# Side-chain chemistry at a minibinder interface with a DUF4269 protein

A surface built from alanine methyl groups and phenylalanine rings, interspersed with threonines and charged residues, requires a binder to cover nonpolar groups without stranding polar ones away from water. Such a site on a DUF4269 domain-containing protein from Alphaproteobacteria was the target of a 67-residue minibinder. All structures and binding effects described here were computed, not measured.

Target sequence: MTRITYDEALARSGIMTKLAAFDPHVAGTPPLGIELPTSDIDILCESNDLNAFSTFLREVIGTLPDFSLHHRADLRAIIVRFSADGWSFEIFGQPCPVSRQHGQRHFMIERRLLALGGSSLREAVLRKRQDGLKTEPAFAALLGLSGDPYIALLALEEESDDALGKRLTACGFSVARE

Starting binder: NSDNLTNEEIFDNLQAFLILGSDRAFDRALRAMEAGEFNPAVRIYLKALLKKMSPEQRERAERVLAR

Backbone model:
């Protein structure tokens, strides 16, 4: 049974419009084209007042199926979940610009790598994920990166597309031209 | 009574301001908030929009929020 697309689910939920004041950005695997059937729709937000953000979300979407809200003091974040149209949604709010959030930074480097490595890289990442690896470890393994995958992958964000393309070629991937 | 909007209608007008740039929608929302009661979600949303307002709009919104 095939879920509707993540784009259709976002549109039907109206969630991006509701979140518009909080700089919402879709991240995670569906917009990268490497989602599994169990993957969530992840939305990153900026809110300078997390208590107010939690009050807002409870009021606006608190009756949606499977609604849950968790304060993560260790991350200075709010994590909210709900279900709609066969998708699990996760909203992540922090008091910093989305461009600085780790979820966005990982998304951006992963998008760059997939744009360069094309279908050969995409298929390889999907195989690693089907074997149980999380996304960042999957990319790190395929690129032969050492150490903590989440840190190692971020170190690539400073490299030019040409340098990233050379890494991909050295790892046996066809560099796409689009 | 054009100033008697539900919370949902106020929220919709604030969204139209943010997404479409509608100053008319901003004015409608603010007139309703000035004239009556509004819930915490509307208050929080207005506060989140302060950075996106003109100075004149911001002063008006801050007066509402101070109540």
């Amino acid at each position: 049974m095939t879920r509707i697309t993540y784009d259709e689910a976002l549109a039907r939920s109206g969630i991006m419009t509701k979140l518009a004041a909080f700089d919402p950005h879709v991240a995670g695997t569906p917009p990268l084209g490497i989602e599994l059937p169990t993957s969530d729709i992840d939305i990153l937000c900026e809110s300078n007042d997390l208590n107010a953000f939690s009050t807002f979300l409870r009021e606006v979407i608190g009756t949606l199926p499977d609604f849950s809200l968790h304060h993560r003091a260790d991350l200075r974040a709010i994590i909210v979940r709900f279900s709609a149209d066969g998708w699990s949604f996760e909203i992540f709010g922090q008091p910093c610009p989305v461009s600085r959030q780790h979820g966005q930074r990982h998304f951006m480097i992963e998008r760059r790598l997939l744009a360069l490595g094309g279908s050969s890289l995409r298929e390889a990442v999907l195989r690693k994920r089907q074997d149980g690896l999380k996304t960042e470890p999957a990319f790190a393994a395929l690129l032969g990166l050492s150490g903590d995958p989440y840190i190692a992958l971020l170190a690539l964000e400073e490299e030019s597309d040409d340098a990233l393309g050379k890494r991909l070629t050295a790892c046996g991937f066809s560099v796409a031209r689009e | 009574n054009s100033d008697n909007l539900t919370n949902e209608e106020i929220f919709d007008n604030l969204q139209a301001f943010l997404i479409l740039g509608s100053d008319r929608a901003f004015d409608r929302a603010l007139r309703a908030m000035e004239a009556g009661e509004f819930n915490p979600a509307v208050r929080i949303y207005l506060k989140a929009l302060l950075k996106k307002m003109s100075p004149e709009q911001r002063e008006r919104a801050e007066r509402v929020l101070a109540r």

Binder helix 1 initially set Phe11, Leu18 and Ile19 against target Thr17, Lys18, Ala20, Ala21 and Phe56. Helix 3 laid Ala41, Ile44, Tyr45, Ala48 and Leu49 across target Ala21, Phe22, Ala52, Thr55, Phe56 and Glu59. Each mutant was made from, and compared with, the best design so far.

## The helix faces around target Phe56

F11R left the design a weaker predicted binder and was not kept. Binder Phe11 had rested on target Lys18 and Phe56, whereas arginine only grazed Phe56, Glu59 and Val60. Binder Tyr45 also lost its hydrogen bond to the target Ala21 backbone and its contact with Phe22, so the cost may have arisen partly in helix 3.

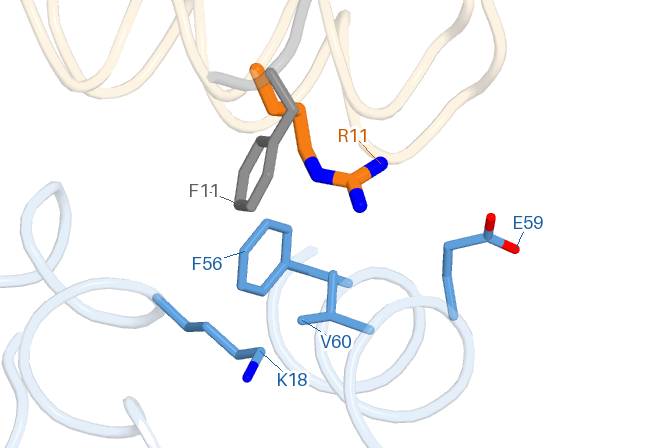
F11R beside target Lys18, Phe56, Glu59 and Val60, with the old side chain gray, the new one orange and target residues blue. In every panel, a dashed line is a polar contact in that particular model; only those that persist from model to model count as bonds in the text.

Following Y45E, the complex showed severely impaired binding in the model, and tyrosine was retained. Besides forming its hydrogen bond, binder Tyr45 had covered target Ala21, Phe22 and Phe56; the glutamate mutant could not be placed reliably. A carboxylate would probably shed water here with little compensation.

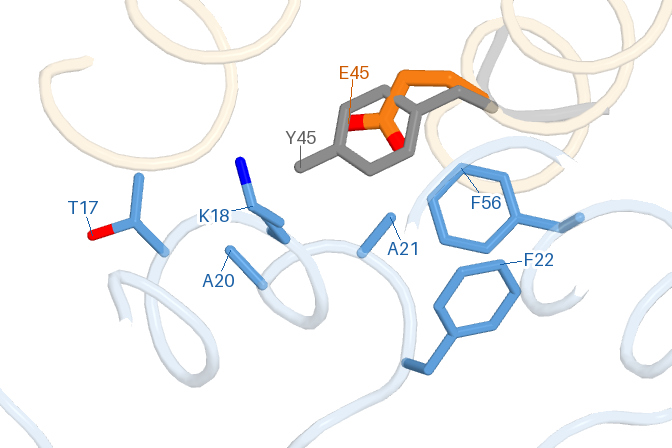
Y45E laid onto the earlier design's pose, near target Ala21, Phe22 and Phe56.

Against the target, Q15A + I44L made for a worse predicted binder and was dropped. Binder Gln15 had only brushed target Thr17 and Lys18, while Ile44 had fitted against Ala52, Thr55 and Phe56. Leucine branches differently and might fit less well, but the mutant's pose was uncertain and the edits were not separated.

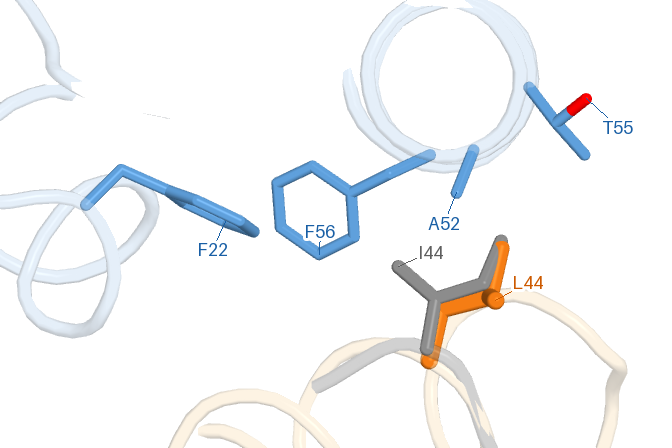
I44L with target Phe22, Ala52, Thr55 and Phe56.

Y45H was predicted to leave a much weaker binder, so the starting design stood. No dependable pose emerged to replace the tyrosine's contacts with target Ala21, Phe22 and Phe56. Histidine is smaller and more polar, which suggested that aromaticity alone was insufficient.

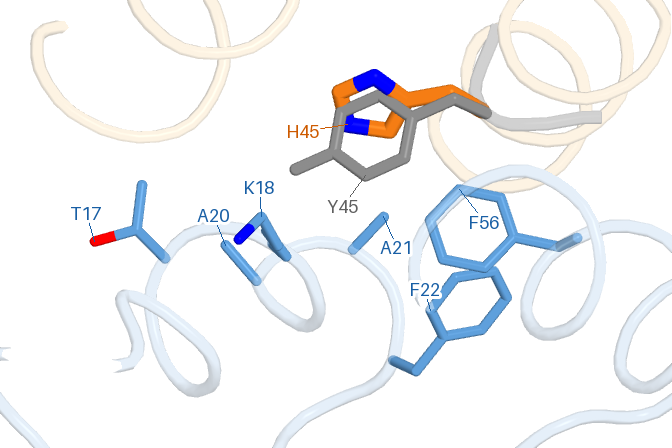
Y45H amid target Ala20, Ala21, Phe22 and Phe56.

## The approach to helix 3 and the adjoining helix surfaces

Following N39S, the complex showed improved computed binding, and this mutant became the best design so far. Asn39, in the binder loop preceding helix 3, had scarcely met target Glu59. Serine hydrogen-bonded to that glutamate, and the backbone of binder Ala41 did so too. The shorter side chain plausibly let the carboxylate approach the start of the helix, where backbone amides lack partners.

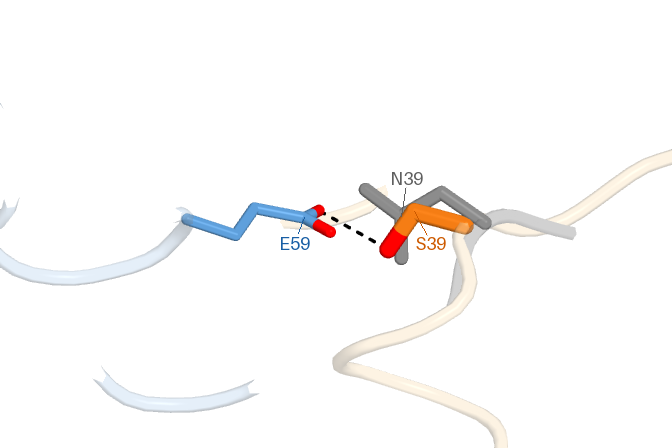
N39S next to target Glu59.

I19S + P40H made for a far worse binder in the prediction and was discarded. Binder Ile19 had leaned on target Ala20, but serine found no lasting contact. Binder His40 settled against target Thr55, where proline had only skimmed Thr55 and Glu59. Binder Leu18 also lost target Ala21, and Tyr45 lost Phe22. Reduced nonpolar coverage, removal of a helix-starting proline, or both could have been responsible.

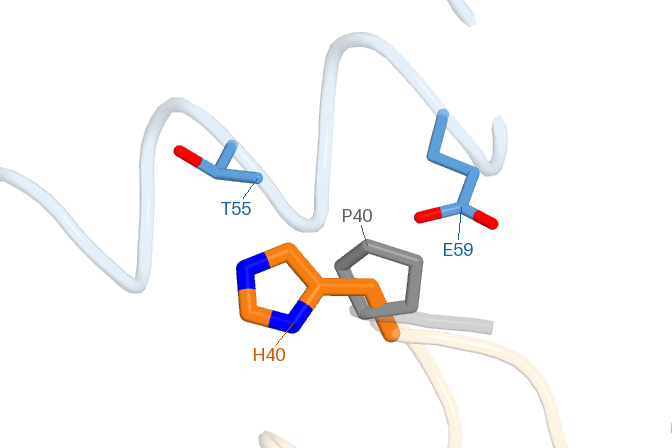
P40H facing target Thr55 and Glu59.

Q15A + Y45F left the design a stronger predicted binder, and both edits were carried forward. Binder Gln15 had by then been lying against target Thr17, which alanine hardly reached. Binder Phe45 retained target Ala21 and Phe56 but not Phe22. Because Tyr45 already lacked its hydrogen bond in the Ser39 design, its hydroxyl may have been dispensable, although neither edit could be credited alone.

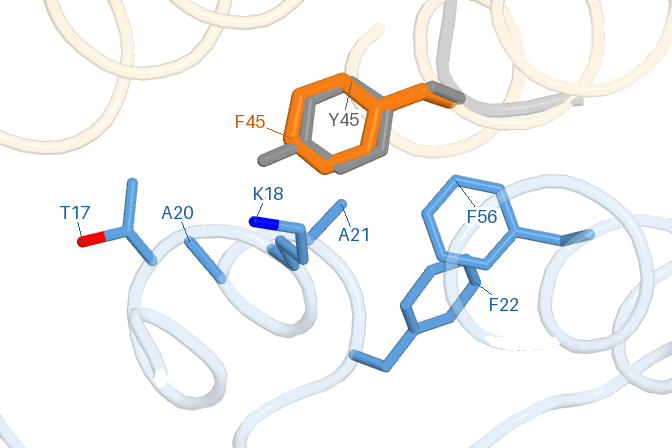
Y45F near target Thr17, Ala21, Phe22 and Phe56.

Following P40L + A41W, modelled binding was greatly impaired, and neither edit was kept. Binder Leu40 met target Thr55, and Trp41 reached Val60 in addition to Phe56 and Glu59. However, both hydrogen bonds to target Glu59 disappeared, as did the contact of binder Phe11 with Phe56. The added bulk may have crowded out a close polar fit.

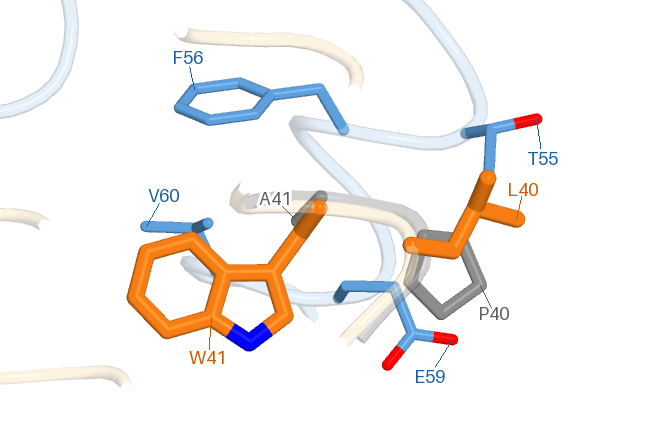
P40L + A41W with target Thr55, Phe56, Glu59 and Val60.

## Helix 1, from target Ala20 to Val60

Against the target, L18V made for a better predicted binder and was adopted. Binder Leu18 had touched target Ala20 and Ala21; valine kept only Ala20, which binder Phe45 now also reached. A shorter nonpolar side chain may have given the neighbouring ring room to settle.

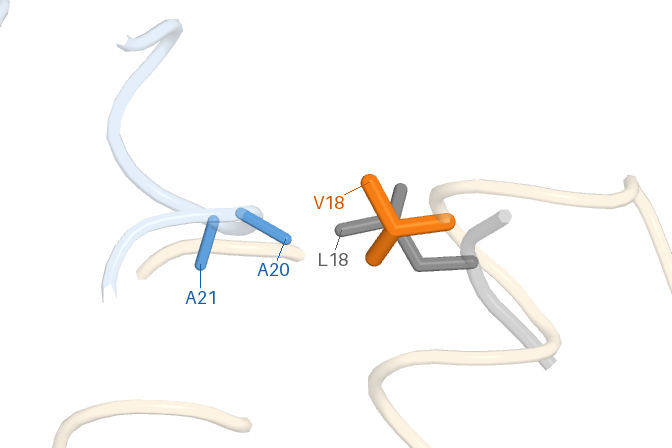
L18V opposite target Ala20 and Ala21.

F11Y left a weaker binder in the calculation and was set aside. The binder's ring kept target Phe56 but exchanged Lys18 for Val60. The added hydroxyl may have shifted it, though these contacts did not explain the decline.

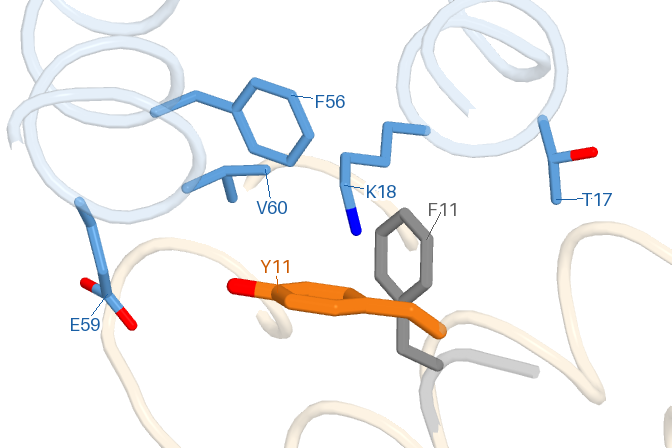
F11Y among target Lys18, Phe56, Glu59 and Val60.

Following F11R, now made alongside binder Ala15, Val18, Ser39 and Phe45, the complex showed improved predicted binding, and this became the best design so far. Arginine lay against target Val60, giving up the phenylalanine's contacts with Lys18 and Phe56. That exchange did not account for the gain, since tyrosine had also reached Val60. As the same edit had been unfavourable in the starting design, its value apparently depended on the intervening edits.

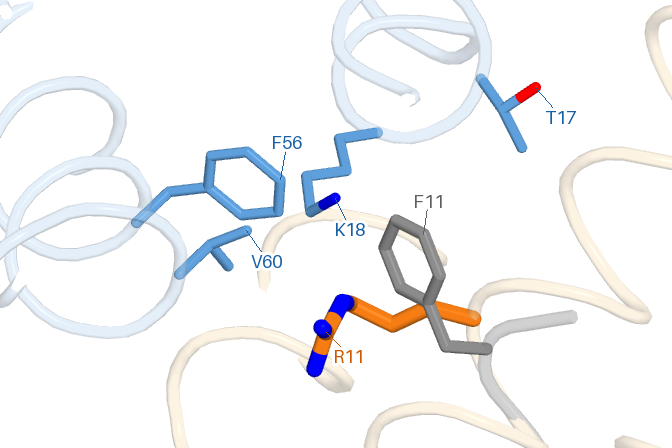
F11R with target Thr17, Lys18, Phe56 and Val60.

## Helix 3 along target Phe22 and Ala52

F45D made for a far worse predicted binder and was rejected. Binder Phe45 had spanned target Ala20, Ala21 and Phe56, whereas the aspartate mutant had no trustworthy placement. As with glutamate and histidine, a polar replacement seemed unable to serve this nonpolar patch.

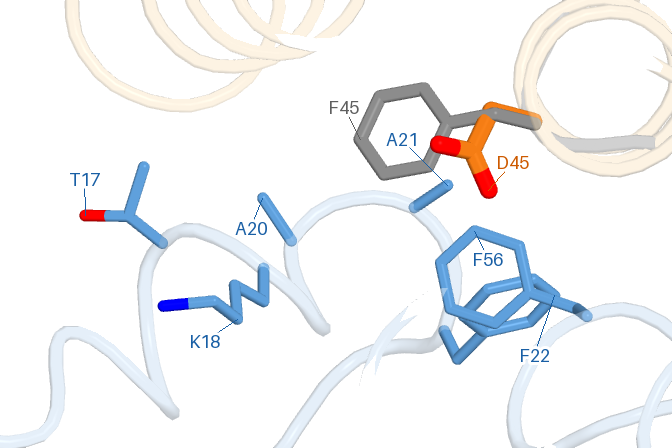
F45D superimposed on the earlier design's pose, near target Ala20, Ala21 and Phe56.

A48H left an about equally good binder in the model, and alanine stayed. Histidine preserved the contact with target Phe22, lay against Ser47, and hydrogen-bonded to target Ser47 and Asn48. Binder Arg11 also gained target Phe56, and binder Lys51 formed a salt bridge with target Glu46. The new polar interactions may only have repaid the cost of displacing water.

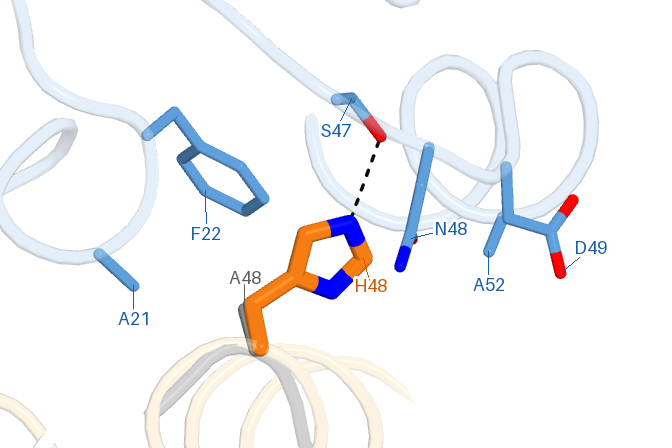
Binder edit A48H beside target Phe22, Ser47 and Asn48.

Following L49Y, computed binding was essentially unchanged, and the edit was not taken up. Binder Leu49 had rested on target Ala21, while tyrosine held no consistent contact. This suggested that the leucine contact contributed little.

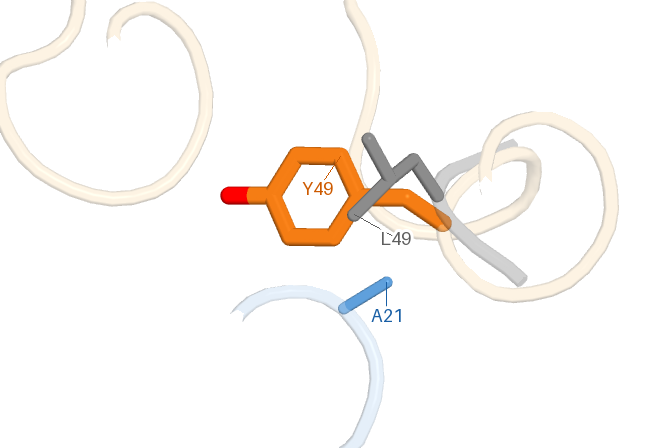
L49Y near target Ala21.

Against the target, I44Q was predicted to make for a much worse binder, so isoleucine remained. Glutamine kept target Ala52 but lost Thr55 and Phe56. Its flexible, polar side chain was probably a poor substitute for a compact hydrocarbon against this target helix.

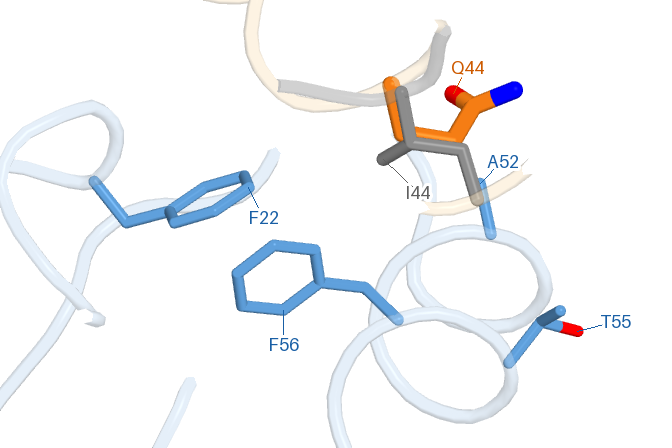
I44Q with target Phe22, Ala52, Thr55 and Phe56.

## The interface as a whole

The best design overall carried F11R + Q15A + L18V + N39S + Y45F. It was predicted to bind far better than the starting design, through a confidently modelled interface.

Final binder: NSDNLTNEEIRDNLAAFVILGSDRAFDRALRAMEAGEFSPAVRIFLKALLKKMSPEQRERAERVLAR

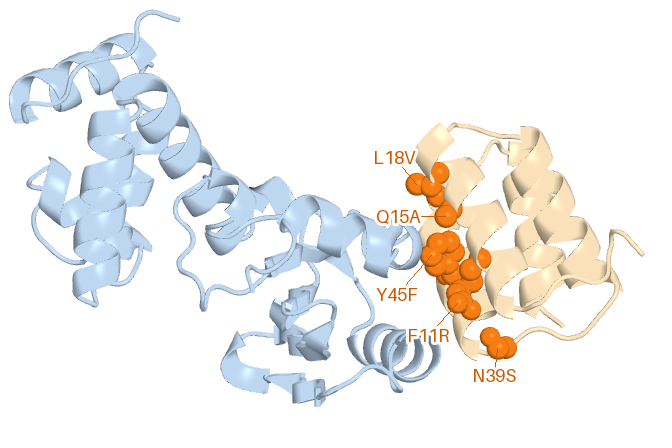
The whole final complex, with the target pale blue, the binder pale orange and side chains differing from the start as orange spheres.

The predictions favoured a nonpolar centre on binder helix 3, with isoleucine at position 44 against target Ala52, Thr55 and Phe56, and a phenyl ring at position 45 over Ala20, Ala21 and Phe56. Beside it, they favoured small residues, binder Ser39 and Ala41, whose hydroxyl and backbone could hydrogen-bond to target Glu59. On helix 1, compact Val18 and nonpolar Ile19 covered target Ala20, while arginine at position 11 was preferred only in the later background. Binder positions 48 and 49 each tolerated a larger residue without benefit.

The predictions disfavoured glutamine at binder position 44, acids or histidine at 45, and tyrosine at 11. They also argued against enlarging positions 40 and 41 together, and against the pairs I19S + P40H and Q15A + I44L. Overall, they favoured close hydrophobic coverage around target Phe56 and an uncrowded approach to Glu59 over simply adding contacts.